# Interface mutations in a minibinder against a DUF393 domain-containing protein

The binder covered a largely helical surface of a DUF393 domain-containing protein from unclassified Cenarchaeum, where leucine and isoleucine side chains lay alongside positively charged residues.

Target sequence, possibly a single domain: MQLPIMLYDDTCKMCHRFALVVDALSGSNLTIIGHYTPEGKRIRKQILDDTATDMFWVITKIGAYGGRAAIIPLIQSILTTKDGLGMKHDDAKCSNECNILLRSYSLVTHSRHIPFEVPRDSI

Starting minibinder, 69 residues: DFYSEKLKNPKVVKLVVDLLYDVGALAAKEGDEEEVRLARELVEEIAEETGNEEIRKNFEYFVSKARAN

Initially, the binder's N-terminal loop and helix 1 lay near target L79, helix 2 ran across target L25, I75 and I71, and helix 3 reached target R68 and Q76. Each step mutated the running best, and residues below belong to the binder unless marked as the target's. All structures, and all gains, losses and ties in binding, were computed rather than measured.

## Step 1. F2->S, K14->S, L20->Y, D22->Y

Loop residue F2 had rested on target T80, T81 and K82. In helix 2, K14 had no stable partner, L20 touched target I75, and D22 formed a salt bridge with target R103. The variant's predicted grip loosened greatly. It could not be placed reliably, so contacts offered no explanation, although two bulky tyrosines may have crowded the interface.

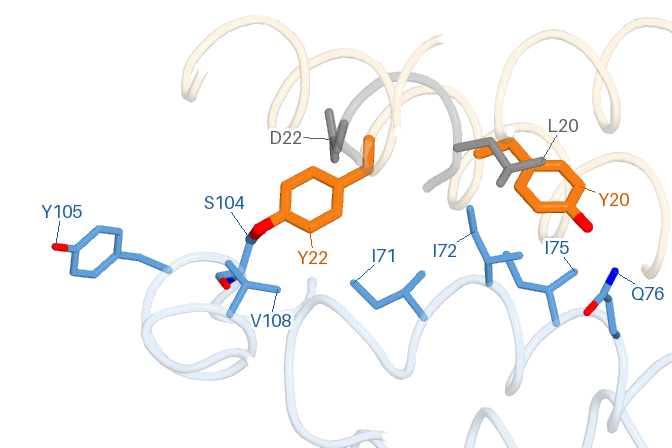
D22->Y and L20->Y near target I71, I75 and Y105, with old side chains gray, new ones orange and target residues blue. These views use one predicted model apiece and draw its polar contacts as dashes; the text counts only contacts that most of the models share.

## Step 2. L7->W, N9->L, D18->W, D22->E

L7 in helix 1 had touched target L79, while loop residue N9 lacked a steady contact. D18 hydrogen-bonded to target N99, and both aspartates met target R103. Introducing these mutations sharply decreased predicted affinity. No dependable pose emerged, though the large tryptophans were plausible sources of strain.

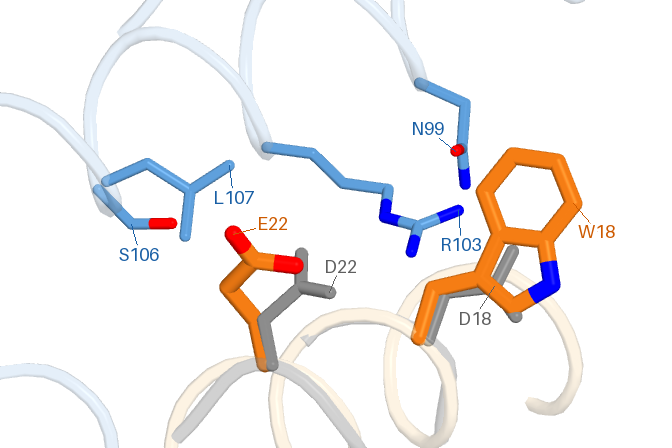
D22->E and D18->W, laid onto the earlier design's pose, near target N99 and R103.

## Step 3. L7->Y, L15->Y, A27->E, E35->W

L7 had contacted target L79. In helix 2, L15 lay against target L25 and L102, and A27 grazed target R68, the salt-bridge partner of E35 in helix 3. Computed affinity was greatly reduced. Y7 kept its contact, Y15 met target L25 and N99, and W35 lay on target A69. E27 paired with target R68, but the bridges from positions 30 and 35 disappeared, probably a poor exchange.

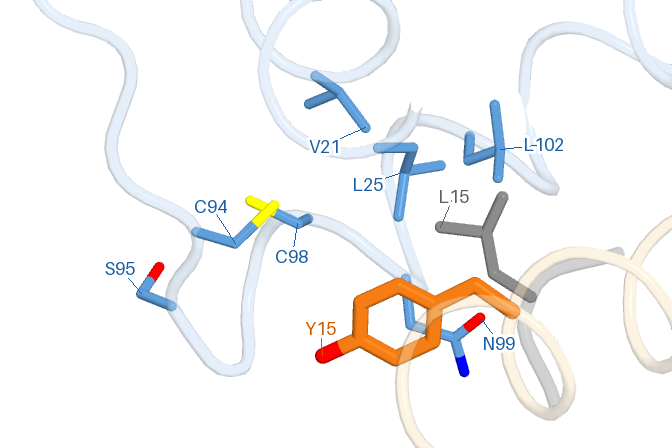
L15->Y near target L25, N99 and L102.

## Step 4. F2->L, K11->R, L19->E, A27->Q

L19, midway along helix 2, had nestled against target I75, L102 and R103. F2 touched target T80 through K82, K11 had no stable partner, and A27 grazed target R68. This variant was expected to bind less tightly. L2 retained only target T80, R11 brushed target S95 and N96, and Q27 hydrogen-bonded to target R68. E19 lay against target I71 and I75, where stripping water from a carboxylate was probably costly.

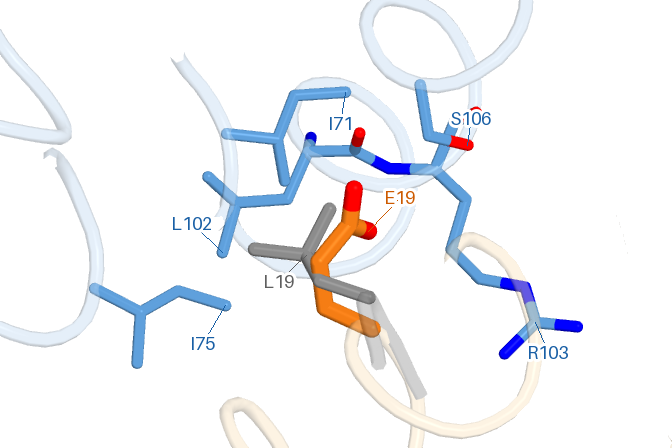
L19->E near target I71, I75, L102 and R103.

## Step 5. F2->D, Y3->F, V23->I, L38->E

F2 and Y3 had together covered target L79 through K82. V23 in helix 2 touched target I71 and I72, and L38 in helix 3 grazed the latter. Modelled binding was judged much worse than that of the running best. D2 gained a salt bridge to target K82, but F3 kept only target L79 and I23 only target I71. The new ion pair perhaps could not repay thinner packing and the charge of E38 beside target I72.

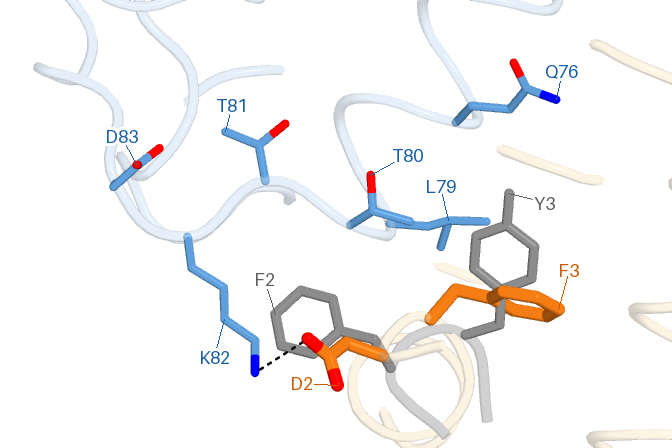
F2->D and Y3->F near target L79, T80 and K82.

## Step 6. K11->A, L15->F, E30->D, E35->M

K11 had lacked a steady contact, L15 touched target L25 and L102, and both glutamates paired with target R68. The predicted grip tightened, and all four mutations were carried forward.

F15 reached target F18, V21, V22, L25 and I78, a hydrophobic cluster suited to an aromatic ring, while A11 brushed target L25 and C98. M35 spread over target R68, A69 and I72. D30 kept the bridge to target R68 and D32 added another, although D22 lost its bridge to target R103. Broader nonpolar packing was a likely reason for the gain, but no mutation was tested alone.

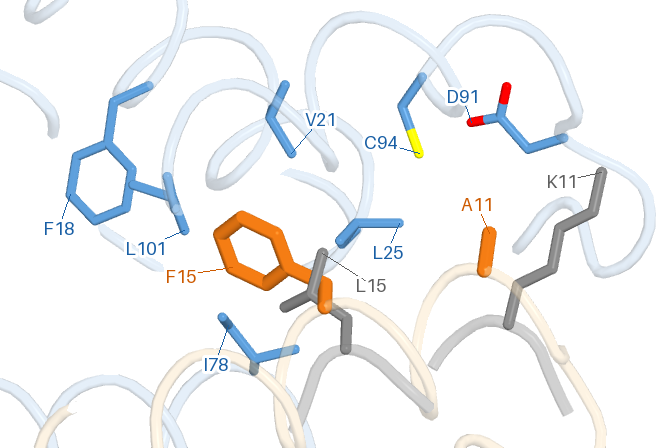
L15->F and K11->A near target F18, V21, L25 and I78.

## Step 7. E5->Q, M35->Y

E5 in helix 1 had no stable partner, whereas M35 touched target R68, A69 and I72. Introducing the pair decreased computed affinity. Q5 remained unengaged, and Y35 hydrogen-bonded to the backbone of target R68 and I72 but left target A69. Despite those bonds, the rigid ring may have fitted less well than flexible methionine.

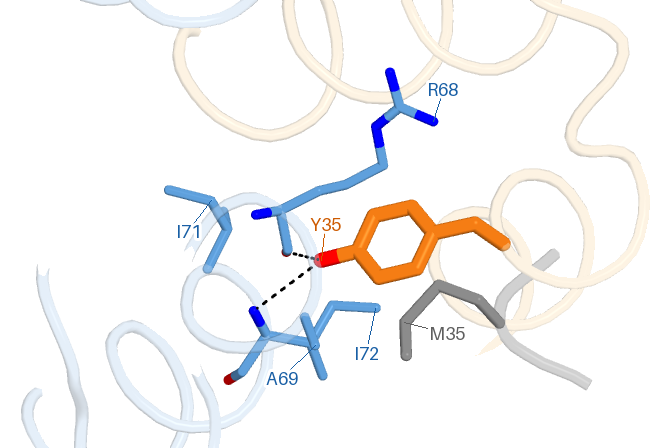
M35->Y near target R68, A69 and I72.

## Step 8. K6->Q, L7->V, V16->F, V23->D

K6 had hydrogen-bonded to the backbone of target L25 and, like L7, touched target L79. V16 met target I75, and V23 met target R68, I71 and V108. Predicted affinity was reduced. In a shifted pose, Q6 lost the hydrogen bond, V7 only grazed target L79, and F16 spanned target L25, I75 and L79. D23 paired with target R68 but lay against target I71 and I72. That poorly solvated charge, or the withdrawal of F15 from target F18 and V21, could have been responsible.

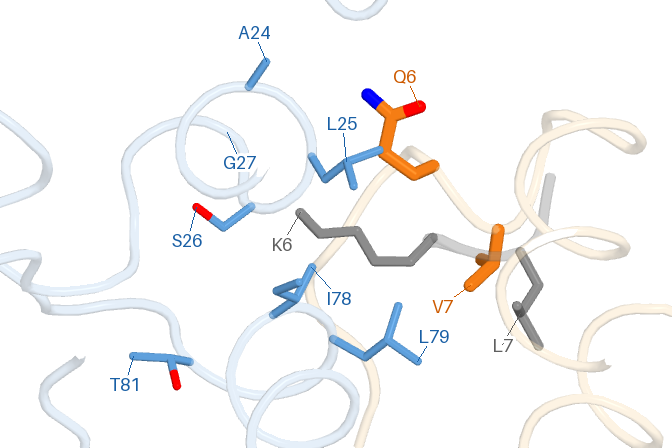
K6->Q and L7->V near target L25, I78 and L79.

## Step 9. N9->Q, D30->N

N9 had brushed target K88 and H89, and D30 paired with target R68. Following these mutations, the binder was expected to hold less tightly. Q9 made no steady contact, and N30 touched the arginine without a salt bridge. Because asparagine preserves the shape of aspartate, the lost charge was the likeliest cause, even though D22 regained its bridge to target R103.

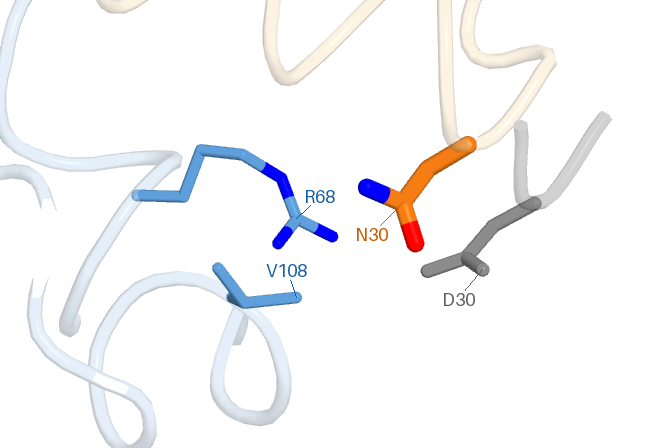
D30->N near target R68 and V108.

## Step 10. V23->W, L38->K

V23 had fitted among target R68, I71 and V108, with L38 against target I72. Computed binding was judged far worse. W23 touched target R68, I71 and I72 and hydrogen-bonded to the arginine's backbone, while K38 scarcely reached target I72. F15 lost target V22 and M35 lost target A69, suggesting that the indole wedged the surfaces apart.

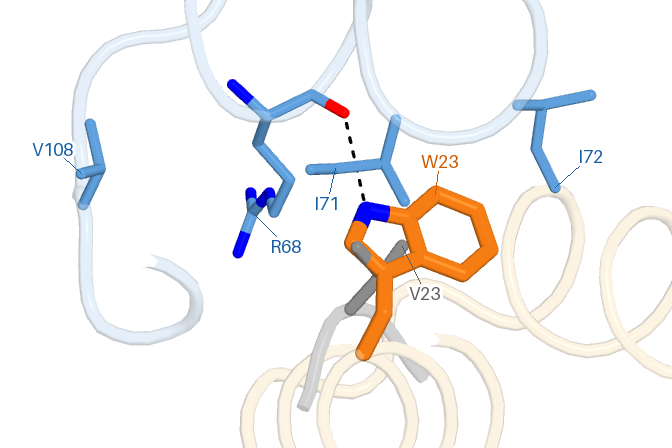
V23->W near target R68, I71, I72 and V108.

## Step 11. L20->R, A27->L, L42->I, I46->G

L20 had touched target I75, and A27 grazed target R68. In helix 3, L42 covered target I72 and I75, and I46 met target L79. The modelled grip loosened greatly, and no reliable pose remained to interpret. Arginine may have put charge on a nonpolar surface, while glycine removed a packing side chain and possibly weakened the helix.

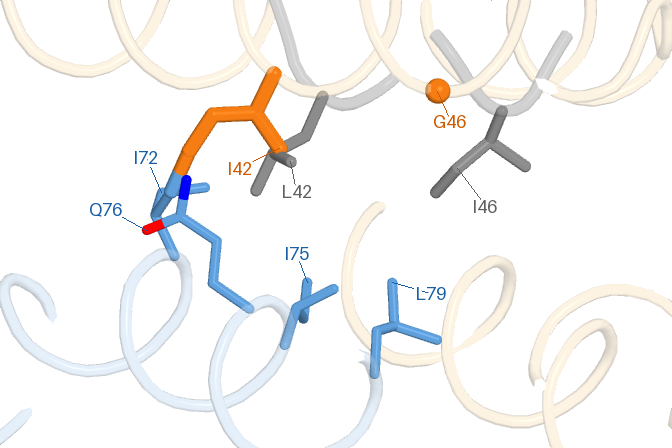
L42->I and I46->G near target I72, I75, Q76 and L79.

## Step 12. A11->S, V23->E

A11 had brushed target L25 and C98, and V23 contacted target R68, I71 and V108. Introducing these mutations decreased predicted affinity. S11 stayed peripheral. E23 paired with target R68 while lying against target I71, but D32 lost its own bridge and L26 left target V108. As in step 8, an acid seemed ill suited to this partly nonpolar site.

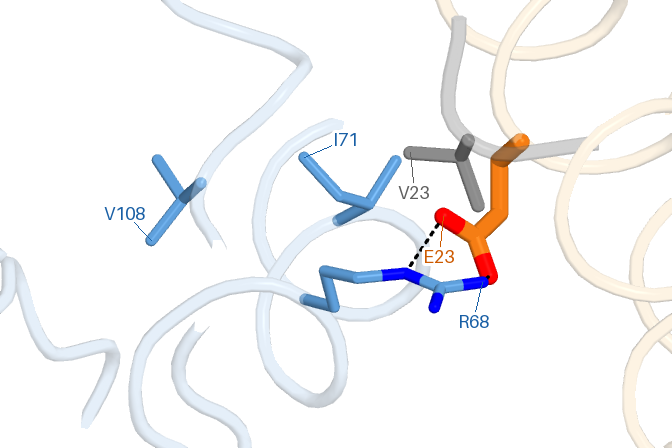
V23->E near target R68, I71 and V108.

## Step 13. F2->H, Y3->M, D30->E, M35->E

F2 had grazed target L79, on which Y3 rested. D30 paired with target R68, and M35 covered target R68, A69 and I72. Computed affinity was essentially unchanged, and the running best was retained. H2 touched target T80 and K82, and M3 added a main-chain hydrogen bond with target L79. Positions 30 and 32 lost their bridges to target R68 while E35 formed one, so gains and losses may have cancelled.

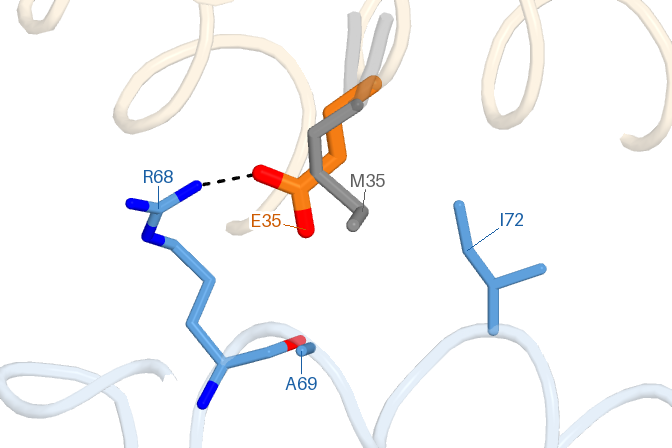
M35->E near target R68, A69 and I72.

## Step 14. V16->S, L42->F

V16 and L42 had both touched target I75, and L42 also met target I72. The variant was predicted to bind more tightly and became the running best. S16 kept its contact, while F42 extended across target I72, I75, Q76 and L79. The ring's wider coverage plausibly outweighed the departure of M35 and L38 from target I72, although its effect could not be separated from that of serine.

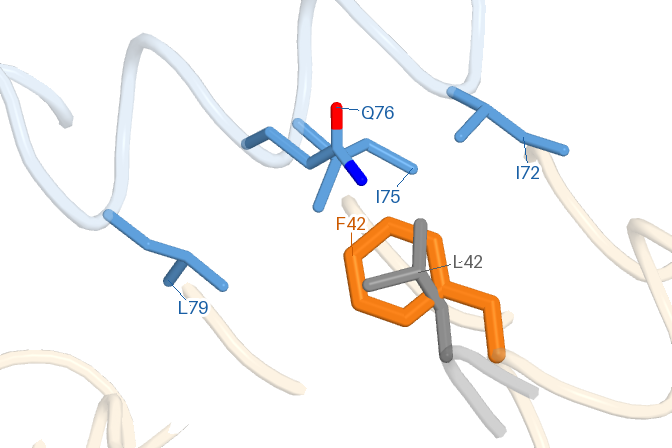
L42->F near target I72, I75, Q76 and L79.

## Step 15. F15->Y, D18->S, V23->P, F62->L

F15 had occupied the cluster around target F18, and V23 touched target R68 and I71. Neither D18 nor F62, in helix 4, had a stable partner. Modelled binding was judged much worse. Y15 merely grazed target L25, P23 met target I71 and V108, and S18 and L62 stayed unengaged. The cluster may have excluded the tyrosine hydroxyl, and proline may have distorted helix 2.

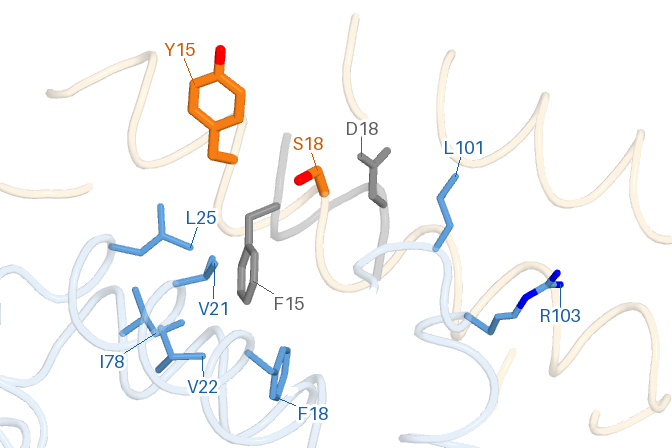
F15->Y and D18->S near target F18, V21, V22, L25 and R103.

## Step 16. L20->K, A27->D, D32->K, F62->R

L20 had rested on target I75, A27 and loop residue D32 lightly touched target R68, and F62 had no steady contact. The predicted grip loosened sharply. Without a trustworthy pose the cause remained uncertain, but K20 could have brought charge against target I75, and K32 could have repelled target R68.

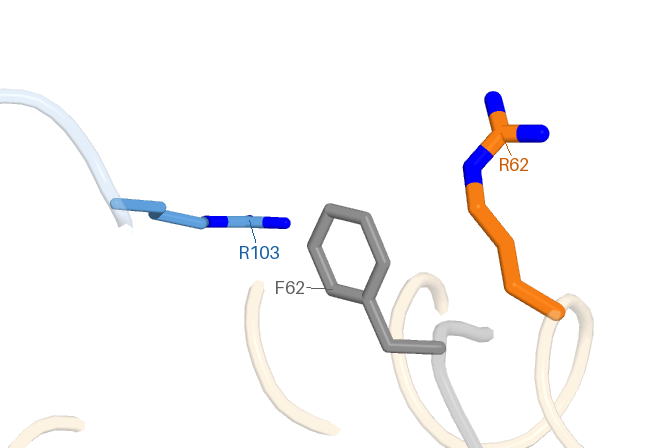
F62->R, laid onto the earlier design's pose, with target R103.

## Step 17. K6->P, F15->M, S16->G, L26->V

K6 had bonded to the backbone of target L25, F15 filled the adjacent cluster, S16 touched target I75, and L26 met target Y105 and V108. Introducing these mutations greatly decreased computed affinity. V26 kept both partners, but P6 disengaged, G16 only skimmed target I75, and M15 reached just target L25 and L102. Y3 and F42 also left target L79. Lost aromatic packing and two helix-destabilizing residues probably acted together.

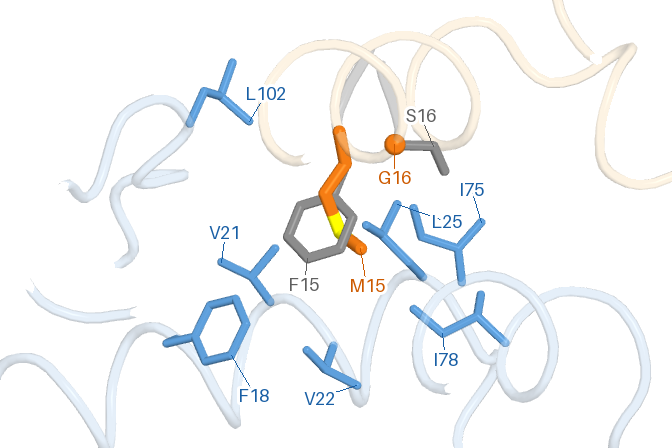
F15->M and S16->G near target F18, L25, I75 and L102.

## The final design and the target's preferences

The best design was that of step 14, carrying K11->A, L15->F, V16->S, E30->D, E35->M and L42->F. It was predicted to bind far better than the starting binder, through a confidently modelled interface.

Final sequence: DFYSEKLKNPAVVKFSVDLLYDVGALAAKDGDEEMVRLAREFVEEIAEETGNEEIRKNFEYFVSKARAN

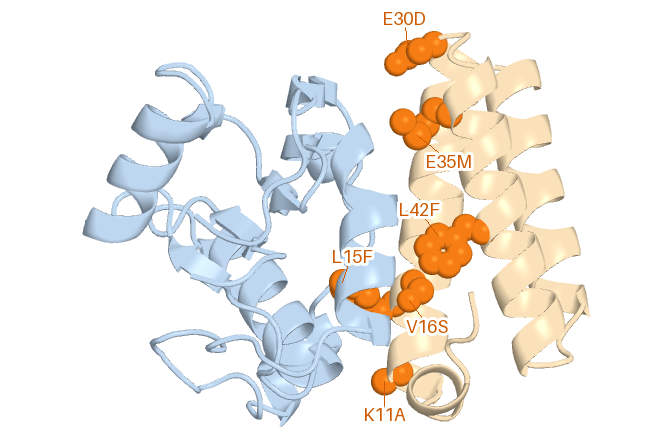
The final complex, with the target pale blue, the binder pale orange and side chains that differ from the start as orange spheres.

Although mutations were always tested in groups, the predictions favored a hydrophobic face with two phenylalanines: F15 against target F18, V21, V22, L25 and I78, and F42 across target I72, I75, Q76 and L79. Aliphatic L19, L20 and V23 covered target I71 and I75, and L26 met target Y105 and V108. At one end, Y3, K6 and L7 gathered around target L79, with K6 bonded to the backbone of target L25. At the other, the models favored an acid such as D30 paired with target R68, and accepted flexible methionine or glutamate at position 35.

The predictions disfavored variants with charge at positions 19, 20 or 23, tyrosine at 15, large rings at 20, 23 or 35, or new proline or glycine within the helices. An added salt bridge or hydrogen bond generally did not rescue predicted binding when nonpolar packing was disturbed.